Designing a minibinder for a vWA domain-containing protein from Blautia

Target sequence, which may be one domain of the protein: MEKSTNTSESSDIPEFICVLDRSLSMYGREKTIIQSFNRWLEEQQKNSEEALVTVALCNEKCELLYSRMPIQYIKKMDSFSYYVKGHTAYLDAVDEVLSLICRFQSESRTNRSQVLFFMVTDGLDNSSTRVKKKELEERIEVFCDRGWEVLFGGKDIASEFREASDMFLEMRKHKTNLQNYLLR

Starting binder, 68 residues: VSITFSKESLRQFALLSTDEALDLLGLPGDSGDARTRARQVAAALDAYRSGEIDIDTLYERFNRIFEQ

Here is the predicted structure of the unmutated complex.
Amino acid sequence: MEKSTNTSESSDIPEFICVLDRSLSMYGREKTIIQSFNRWLEEQQKNSEEALVTVALCNEKCELLYSRMPIQYIKKMDSFSYYVKGHTAYLDAVDEVLSLICRFQSESRTNRSQVLFFMVTDGLDNSSTRVKKKELEERIEVFCDRGWEVLFGGKDIASEFREASDMFLEMRKHKTNLQNYLLR
Amino acid sequence: VSITFSKESLRQFALLSTDEALDLLGLPGDSGDARTRARQVAAALDAYRSGEIDIDTLYERFNRIFEQ
């Protein structure tokens, strides 16, 4: 019987966490969301290296379309998976997604220091008063101190998804180069 | 705000081995709660893979496991 676990290089599997507002505030943006996500996915799946993807679709409830799923199992989005409904509680939903992912990471055999967190909402600029924006900002600072990269979107969704694609592709490659750098 | 796993994510978990699915859900530990959830997840996925239950039933069972 072999000892199979001692030499794994699993400590830096990159994670993409995409939280998409699906409330009525996103009406009219559905096609752009779907097309932009699918283009992002196509670019990422050209790379055979491991990566985990979370896609959360949020209004007053939060549905995990994918939860820490290996990127090669992610399917293209369509109007059955992404549609607008309901009211915005996306700050509470983002907070819940962050808590869930943190719990899964802390219990998993894989160590996650490389996360790109991408939040897309048209409602952030409608920050009407009683929303917990300050609490979310404080929470996000904690994750940035842990090394997370955070990207906010909603103004130019196609451009923001392209930025997320470039950032995540770079993230997936740079950990290998760090090891080589340290050997010099 | 409540969090649910979509039917699509559950179909994908059913394509993974049970050990892989449990690892991604953070259930490899020895705590009594984690062990109980792991058994419940494994049973639900097995029932779905065998055709004993459909995706709608899997959705209800799976999400109930994580309501706590």
């Amino acid at each position: 019987m072999e000892k199979s676990t001692n030499t794994s290089e699993s400590s830096d599997i990159p994670e993409f966490i995409c939280v998409l507002d699906r409330s009525l505030s996103m009406y009219g943006r559905e096609k752009t969301i779907i097309q932009s996500f699918n283009r992002w996915l196509e670019e990422q799946q050209k790379n055979s290296e491991e990566a985990l993807v979370t896609v959360a679709l949020c209004n007053e409830k939060c549905e995990l379309l994918y939860s820490r799923m290996p990127i090669q199992y992610i399917k293209k989005m369509d109007s059955f998976s992404y549609y607008v409904k309901g009211h915005t509680a996306y700050l509470d939903a983002v907070d819940e997604v962050l808590s869930l992912i943190c719990r899964f990471q802390s219990e998993s055999r894989t160590n996650r220091s490389q996360v790109l967190f991408f939040m897309v909402t048209d409602g952030l600029d409608n920050s009407s008063t009683r929303v917990k924006k300050k609490e979310l900002e404080e929470r996000i600072e904690v994750f940035c101190d842990r090394g997370w990269e955070v990207l906010f979107g909603g103004k130019d969704i196609a451009s923001e998804f392209r930025e997320a694609s470039d950032m995540f592709l770079e993230m997936r490659k740079h950990k290998t180069n760090l090891q080589n750098y340290l050997l010099r | 705000v409540s969090i649910t796993f979509s039917k699509e994510s559950l179909r994908q978990f059913a394509l993974l081995s049970t050990d892989e699915a449990l690892d991604l859900l953070g259930l490899p530990g020895d705590s009594g709660d984690a062990r109980t959830r792991a058994r419940q997840v494994a049973a639900a996925l097995d029932a779905y893979r065998s055709g004993e239950i459909d995706i709608d039933t899997l959705y209800e069972r799976f999400n109930r496991i994580f309501e706590q």

The binder's first strand pairs with the target's strand at Cys62 and Leu64, beside a target helix bearing Val97, Leu100 and Phe104. The binder's first two helices cover the target's Leu65 to Tyr73 stretch and reach its loop residue Arg109. All structures here are computed, and every outcome is inferred from them without any measurement.

1. Binder Gly26, in a loop, only grazes target Phe104 and Glu107. What does swapping glycine 26 to histidine do?

Result: The variant is expected to be a weaker binder, so the starting sequence remains the working design. It cannot be placed reliably on the target, leaving its contacts unknown. The loop may need glycine's flexibility or small size.

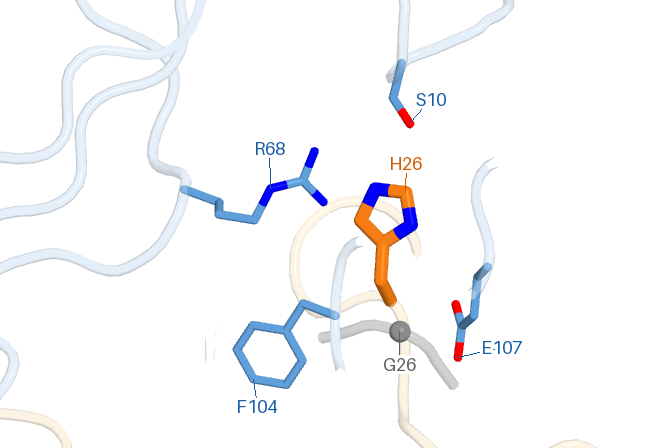
Glycine 26 to histidine near target Arg68, Phe104 and Glu107, with the old side chain gray, the new one orange and target residues blue. Each close-up shows one of several predicted models, with close polar atoms joined by dashes; some don't hold up in repeat predictions, and the text doesn't count them.

2. In the binder's first helix, Gln12 rests against target Tyr66 and Met69. What follows from swapping glutamine 12 to asparagine?

Result: Predicted binding is about the same, and the swap is not kept. The shorter amide retains target Met69 but loses Tyr66. Binder Phe13 gains packing with target Ser67 while binder Glu8 loses packing with target Lys75, so the changes may cancel.

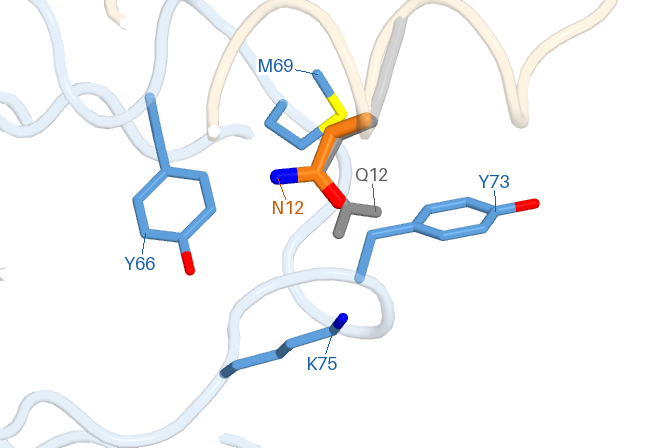
Glutamine 12 to asparagine, with target Tyr66, Met69, Tyr73 and Lys75.

3. Binder Pro28 lies in a loop against target Glu107. How does swapping proline 28 to serine affect the complex?

Result: The swap is predicted to stabilize the complex and enters the working design. Ser28 hydrogen-bonds to target Arg109, binder Asp23 gains packing and a hydrogen bond with target Ser108, and binder Phe13 meets target Ser67. A small, flexible polar residue probably suits this polar target loop better than proline's ring.

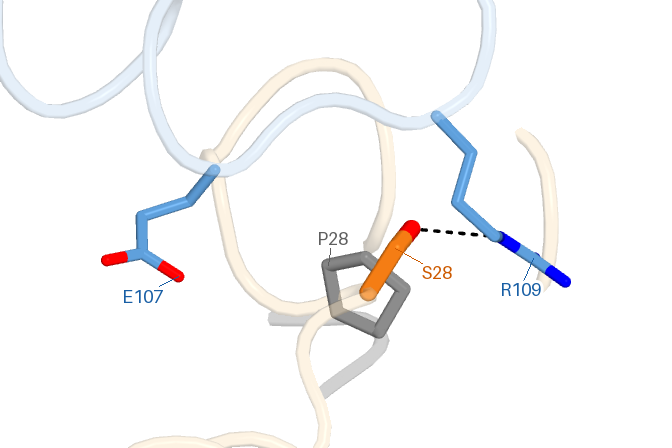
Proline 28 to serine, with target Glu107 and Arg109.

4. Leu25, in the binder's second helix, touches target Phe104. What happens on swapping leucine 25 to valine?

Result: A weaker binder is expected, and leucine stays. Val25 still touches the same ring, and binder Leu24 adds packing with target Arg68, so the contacts do not explain the loss. Valine's shorter reach or poorer fit in helices may be responsible.

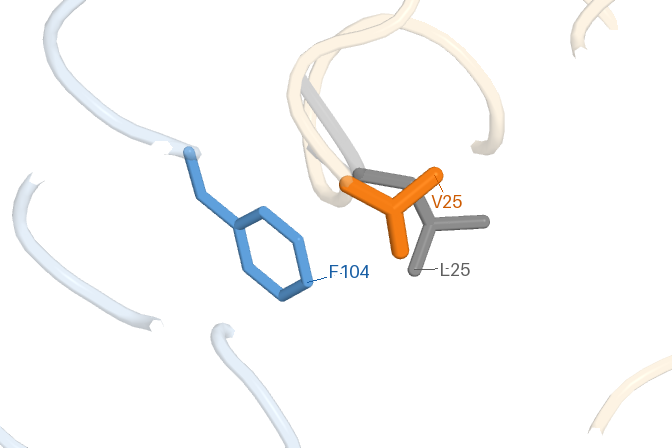
Leucine 25 to valine, with target Phe104.

5. Asp23, also in the binder's second helix, forms a salt bridge with target Arg109 and hydrogen-bonds to its backbone and to target Ser108 and Thr110. What does swapping aspartate 23 to asparagine do?

Result: It is predicted to destabilize the complex and is dropped. Asn23 keeps only the bond to the target Arg109 backbone. Since the two side chains are similar in size, the negative charge probably anchors this network.

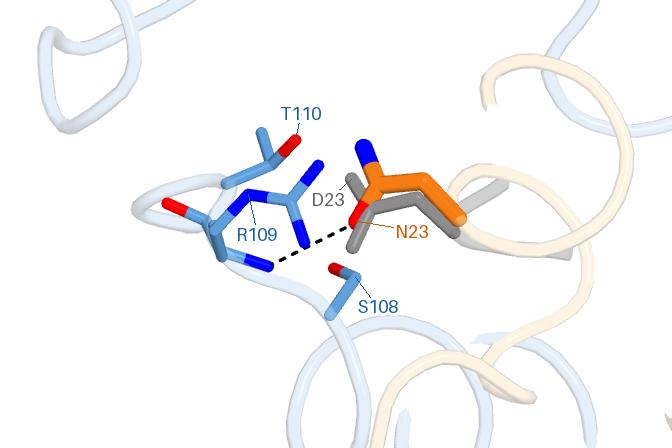
Aspartate 23 to asparagine, with target Ser108, Arg109 and Thr110.

6. On the binder's strand, Ile3 nestles among target Cys62, Leu64, Glu96, Val97 and Leu100, while binder Leu25 meets target Phe104. What comes of swapping isoleucine 3 to glutamine together with leucine 25 to phenylalanine?

Result: This variant is expected to be a much weaker binder, and neither swap is kept. No dependable bound arrangement emerges. A polar amide may suit the largely hydrophobic patch poorly, or the new ring may crowd target Phe104, but the effects cannot be separated.

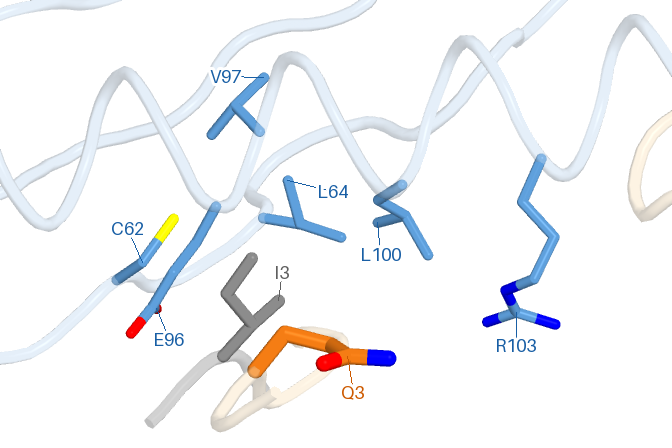
Isoleucine 3 to glutamine, with target Cys62, Leu64, Glu96, Val97 and Leu100.

7. Ser9, in the binder's first helix, lightly brushes target Leu64 through Ser67 and Met69. Ala34, in its third helix, has no lasting target contact. How does the design respond to swapping serine 9 to asparagine and alanine 34 to isoleucine?

Result: A stronger binder is expected, and both swaps carry forward. Asn9 lies against target Leu65 and Tyr66 and hydrogen-bonds to the target Ser67 backbone. Ile34 reaches target Glu107, while binder Ile3 loses target Cys62. Either the amide's longer reach or the added packing could account for the gain.

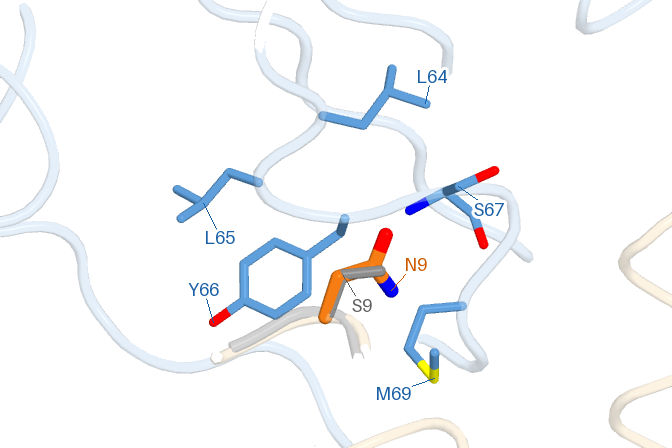
Serine 9 to asparagine, with target Leu64 through Ser67 and Met69.

8. Ser50, in the binder's third helix, makes no consistent contact with the target. What is the effect of swapping serine 50 to alanine?

Result: Predicted stability is essentially unchanged, so serine stays. Ala50 does not engage the target either, which probably explains the indifference, although binder Leu16 picks up target Met69.

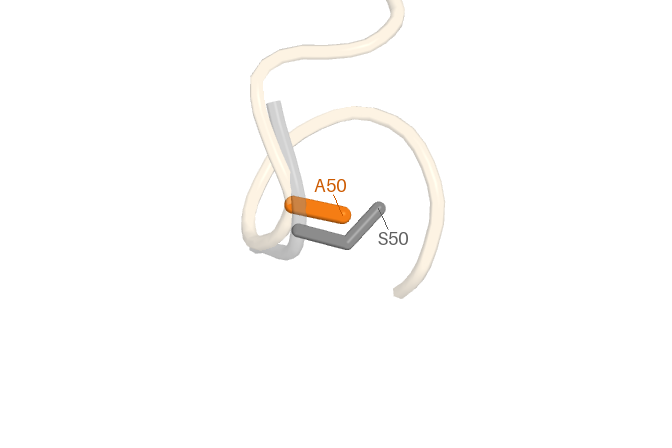
Serine 50 to alanine, with no target residue near enough to draw.

9. Asp19, in the binder's second helix, has no regular partner on the target. What does swapping aspartate 19 to alanine change?

Result: The variant is expected to bind about as well and is not adopted. Ala19 also lacks a partner, suggesting that this charge contributes little to the interface.

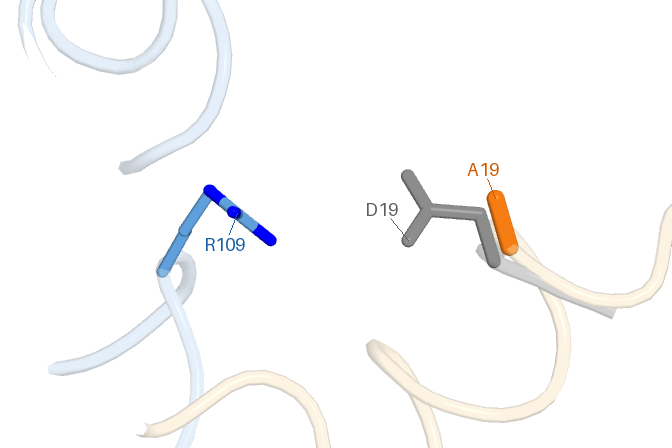
Aspartate 19 to alanine, with target Arg109.

10. In the working design, binder Gln12 now touches target Met69 and Tyr73. What happens on swapping glutamine 12 to alanine?

Result: The swap is predicted to stabilize the complex and is kept. Ala12 sits against target Tyr66 and Met69, and binder Asn9 gains hydrogen bonds to target Leu64, Leu65 and Ser67. Binder Phe5 and Glu8 lose packing with target Ser67 and Lys75, respectively. A methyl group may let the helix settle against this surface in a way that neither glutamine nor asparagine allows.

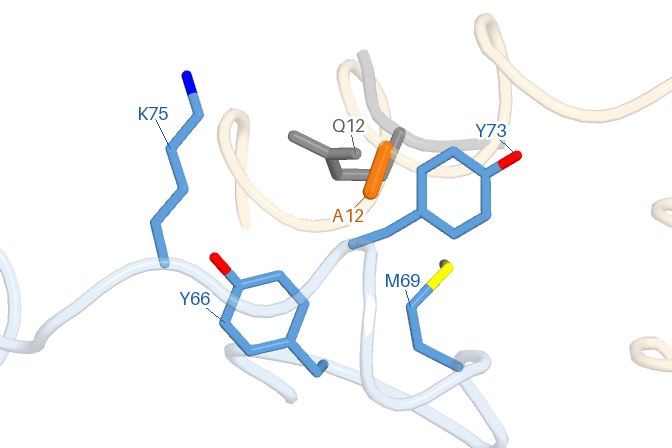
Glutamine 12 to alanine, with target Tyr66, Met69, Tyr73 and Lys75.

11. Ser2, on the binder's strand, pairs backbone to backbone with target Cys62. How does swapping serine 2 to aspartate fare?

Result: No real change in binding is predicted, and serine remains. Asp2 preserves the pairing and touches target Lys61, while the backbone of binder Val1 bonds to target Glu96. This position seems to work mainly through its backbone.

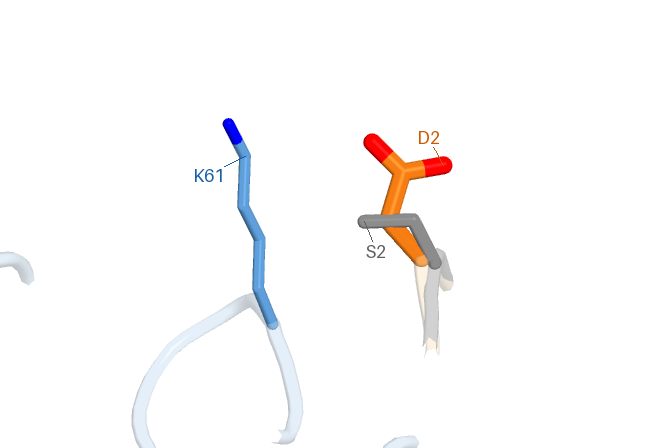
Serine 2 to aspartate, with target Lys61.

12. Binder Leu16, in a loop, leans on target Pro70 and Tyr73. What follows from swapping leucine 16 to phenylalanine?

Result: The swap is predicted to destabilize the complex greatly, so leucine is retained. Phe16 keeps both partners and adds target Met69, which leaves the loss unexplained by contacts. The rigid, larger ring may fit this surface awkwardly.

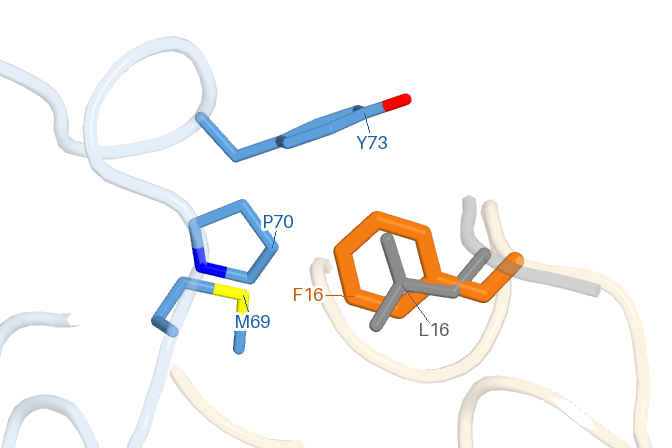
Leucine 16 to phenylalanine, with target Met69, Pro70 and Tyr73.

13. Binder Asn9 hydrogen-bonds to target Leu64, Leu65 and Ser67, and binder Phe13, a helical turn away, touches target Met69. What comes of swapping asparagine 9 to tryptophan and phenylalanine 13 to aspartate?

Result: A far weaker binder is expected, and both swaps are discarded. Trp9 keeps bonds to the target Leu65 and Ser67 backbones but loses those to Leu64 and the Ser67 side chain. Asp13 scarcely reaches target Met69, and binder Val1 loses target Asp92 and Ala93. Lost hydrogen bonds, lost hydrophobic cover or both could be responsible.

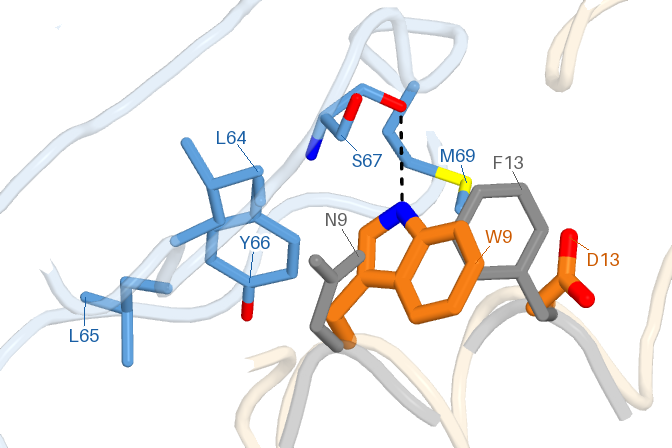
Asparagine 9 to tryptophan and phenylalanine 13 to aspartate, with target Leu64 through Ser67 and Met69.

14. Binder Ile3 contacts target Leu64, Glu96, Val97 and Leu100, while binder Asn9 bonds along target Leu64 to Ser67. What does swapping isoleucine 3 to glutamate and asparagine 9 to tyrosine do?

Result: Together they are predicted to destabilize the complex severely, and the working design stands. Glu3 leaves the patch and only skims target Glu63, and binder Ser2 loses its pairing with target Cys62. Tyr9 loses the same hydrogen bonds as tryptophan. A charge facing hydrophobic residues and target Glu96 may loosen the strand, though neither swap is tested alone.

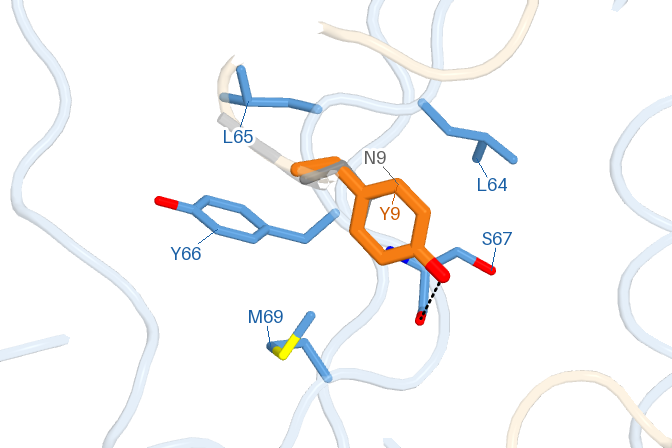
Asparagine 9 to tyrosine, with target Leu64 through Ser67 and Met69.

15. Besides making hydrogen bonds, binder Asn9 fits against target Leu65 and Tyr66. How does swapping asparagine 9 to arginine affect binding?

Result: The variant is expected to be a much weaker binder, so asparagine stays. Its position on the target is too uncertain to assign contacts. The site probably has little room for a long, charged side chain, and a size limit would also fit the tryptophan and tyrosine variants.

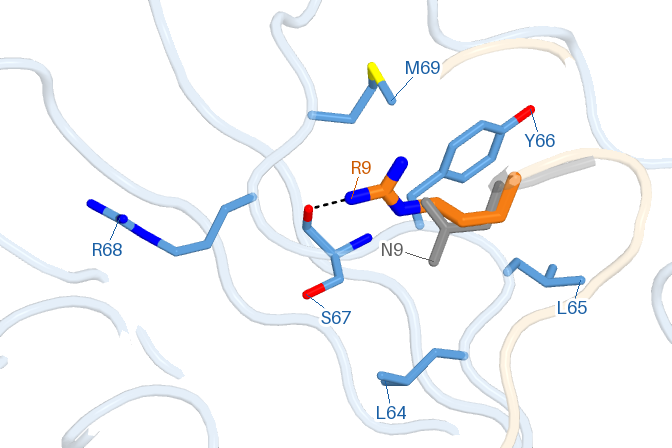
Asparagine 9 to arginine, with target Leu64 through Met69.

16. Glu20, in the binder's second helix, makes only glancing contact with target Pro70. What happens on swapping glutamate 20 to aspartate?

Result: Predicted stability stays about level, and the swap is not taken up. Asp20 forms a salt bridge with target Arg109, while binder Val1 loses packing with target Glu96. The bridge may add little because binder Asp23 and Ser28 already engage that arginine.

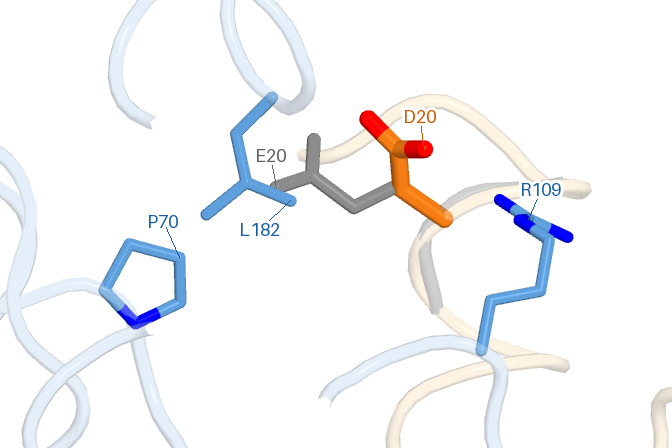
Glutamate 20 to aspartate, with target Pro70, Arg109 and Leu182.

The best design overall is variant 10, which carries proline 28 to serine, serine 9 to asparagine, alanine 34 to isoleucine and glutamine 12 to alanine. It is expected to be a far stronger binder than the start, and its interface is predicted with confidence.

Final binder: VSITFSKENLRAFALLSTDEALDLLGLSGDSGDIRTRARQVAAALDAYRSGEIDIDTLYERFNRIFEQ

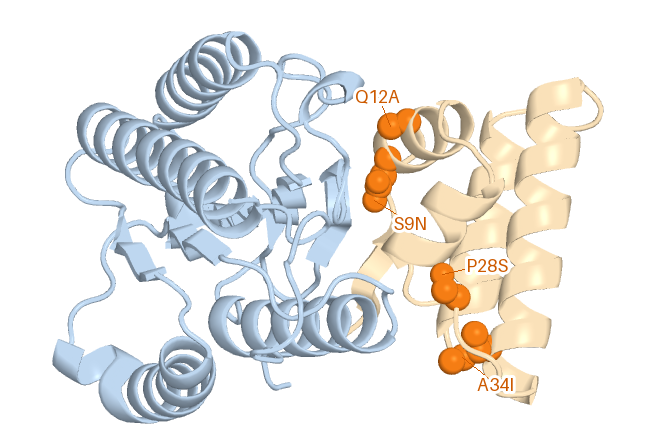
The whole final complex, with the target pale blue, the binder pale orange and side chains that differ from the start as orange spheres.

Against this target, the predictions favor a binder strand whose positions 2 and 4 pair with target Cys62 and Leu64, with hydrophobic Ile3 and Phe5 covering the patch around target Leu100 and Phe104. In the binder's first helix, they favor a compact hydrogen-bonding residue at 9, alanine at 12 and hydrophobic Phe13 against target Met69. Binder Asn9 is never introduced apart from Ile34, although only Asn9 holds steady contacts in the final complex.

Further along the binder, the predictions favor leucines at 16 and 25, glycine at 26, and negatively charged Asp23 with small, polar Ser28 facing target Arg109. They disfavor phenylalanine at binder position 16, asparagine at 23, valine at 25, histidine at 26 and arginine at 9. On the less certain evidence of paired swaps, they also argue against polar or charged residues at 3, aromatic rings at 9 and 25, and aspartate at 13.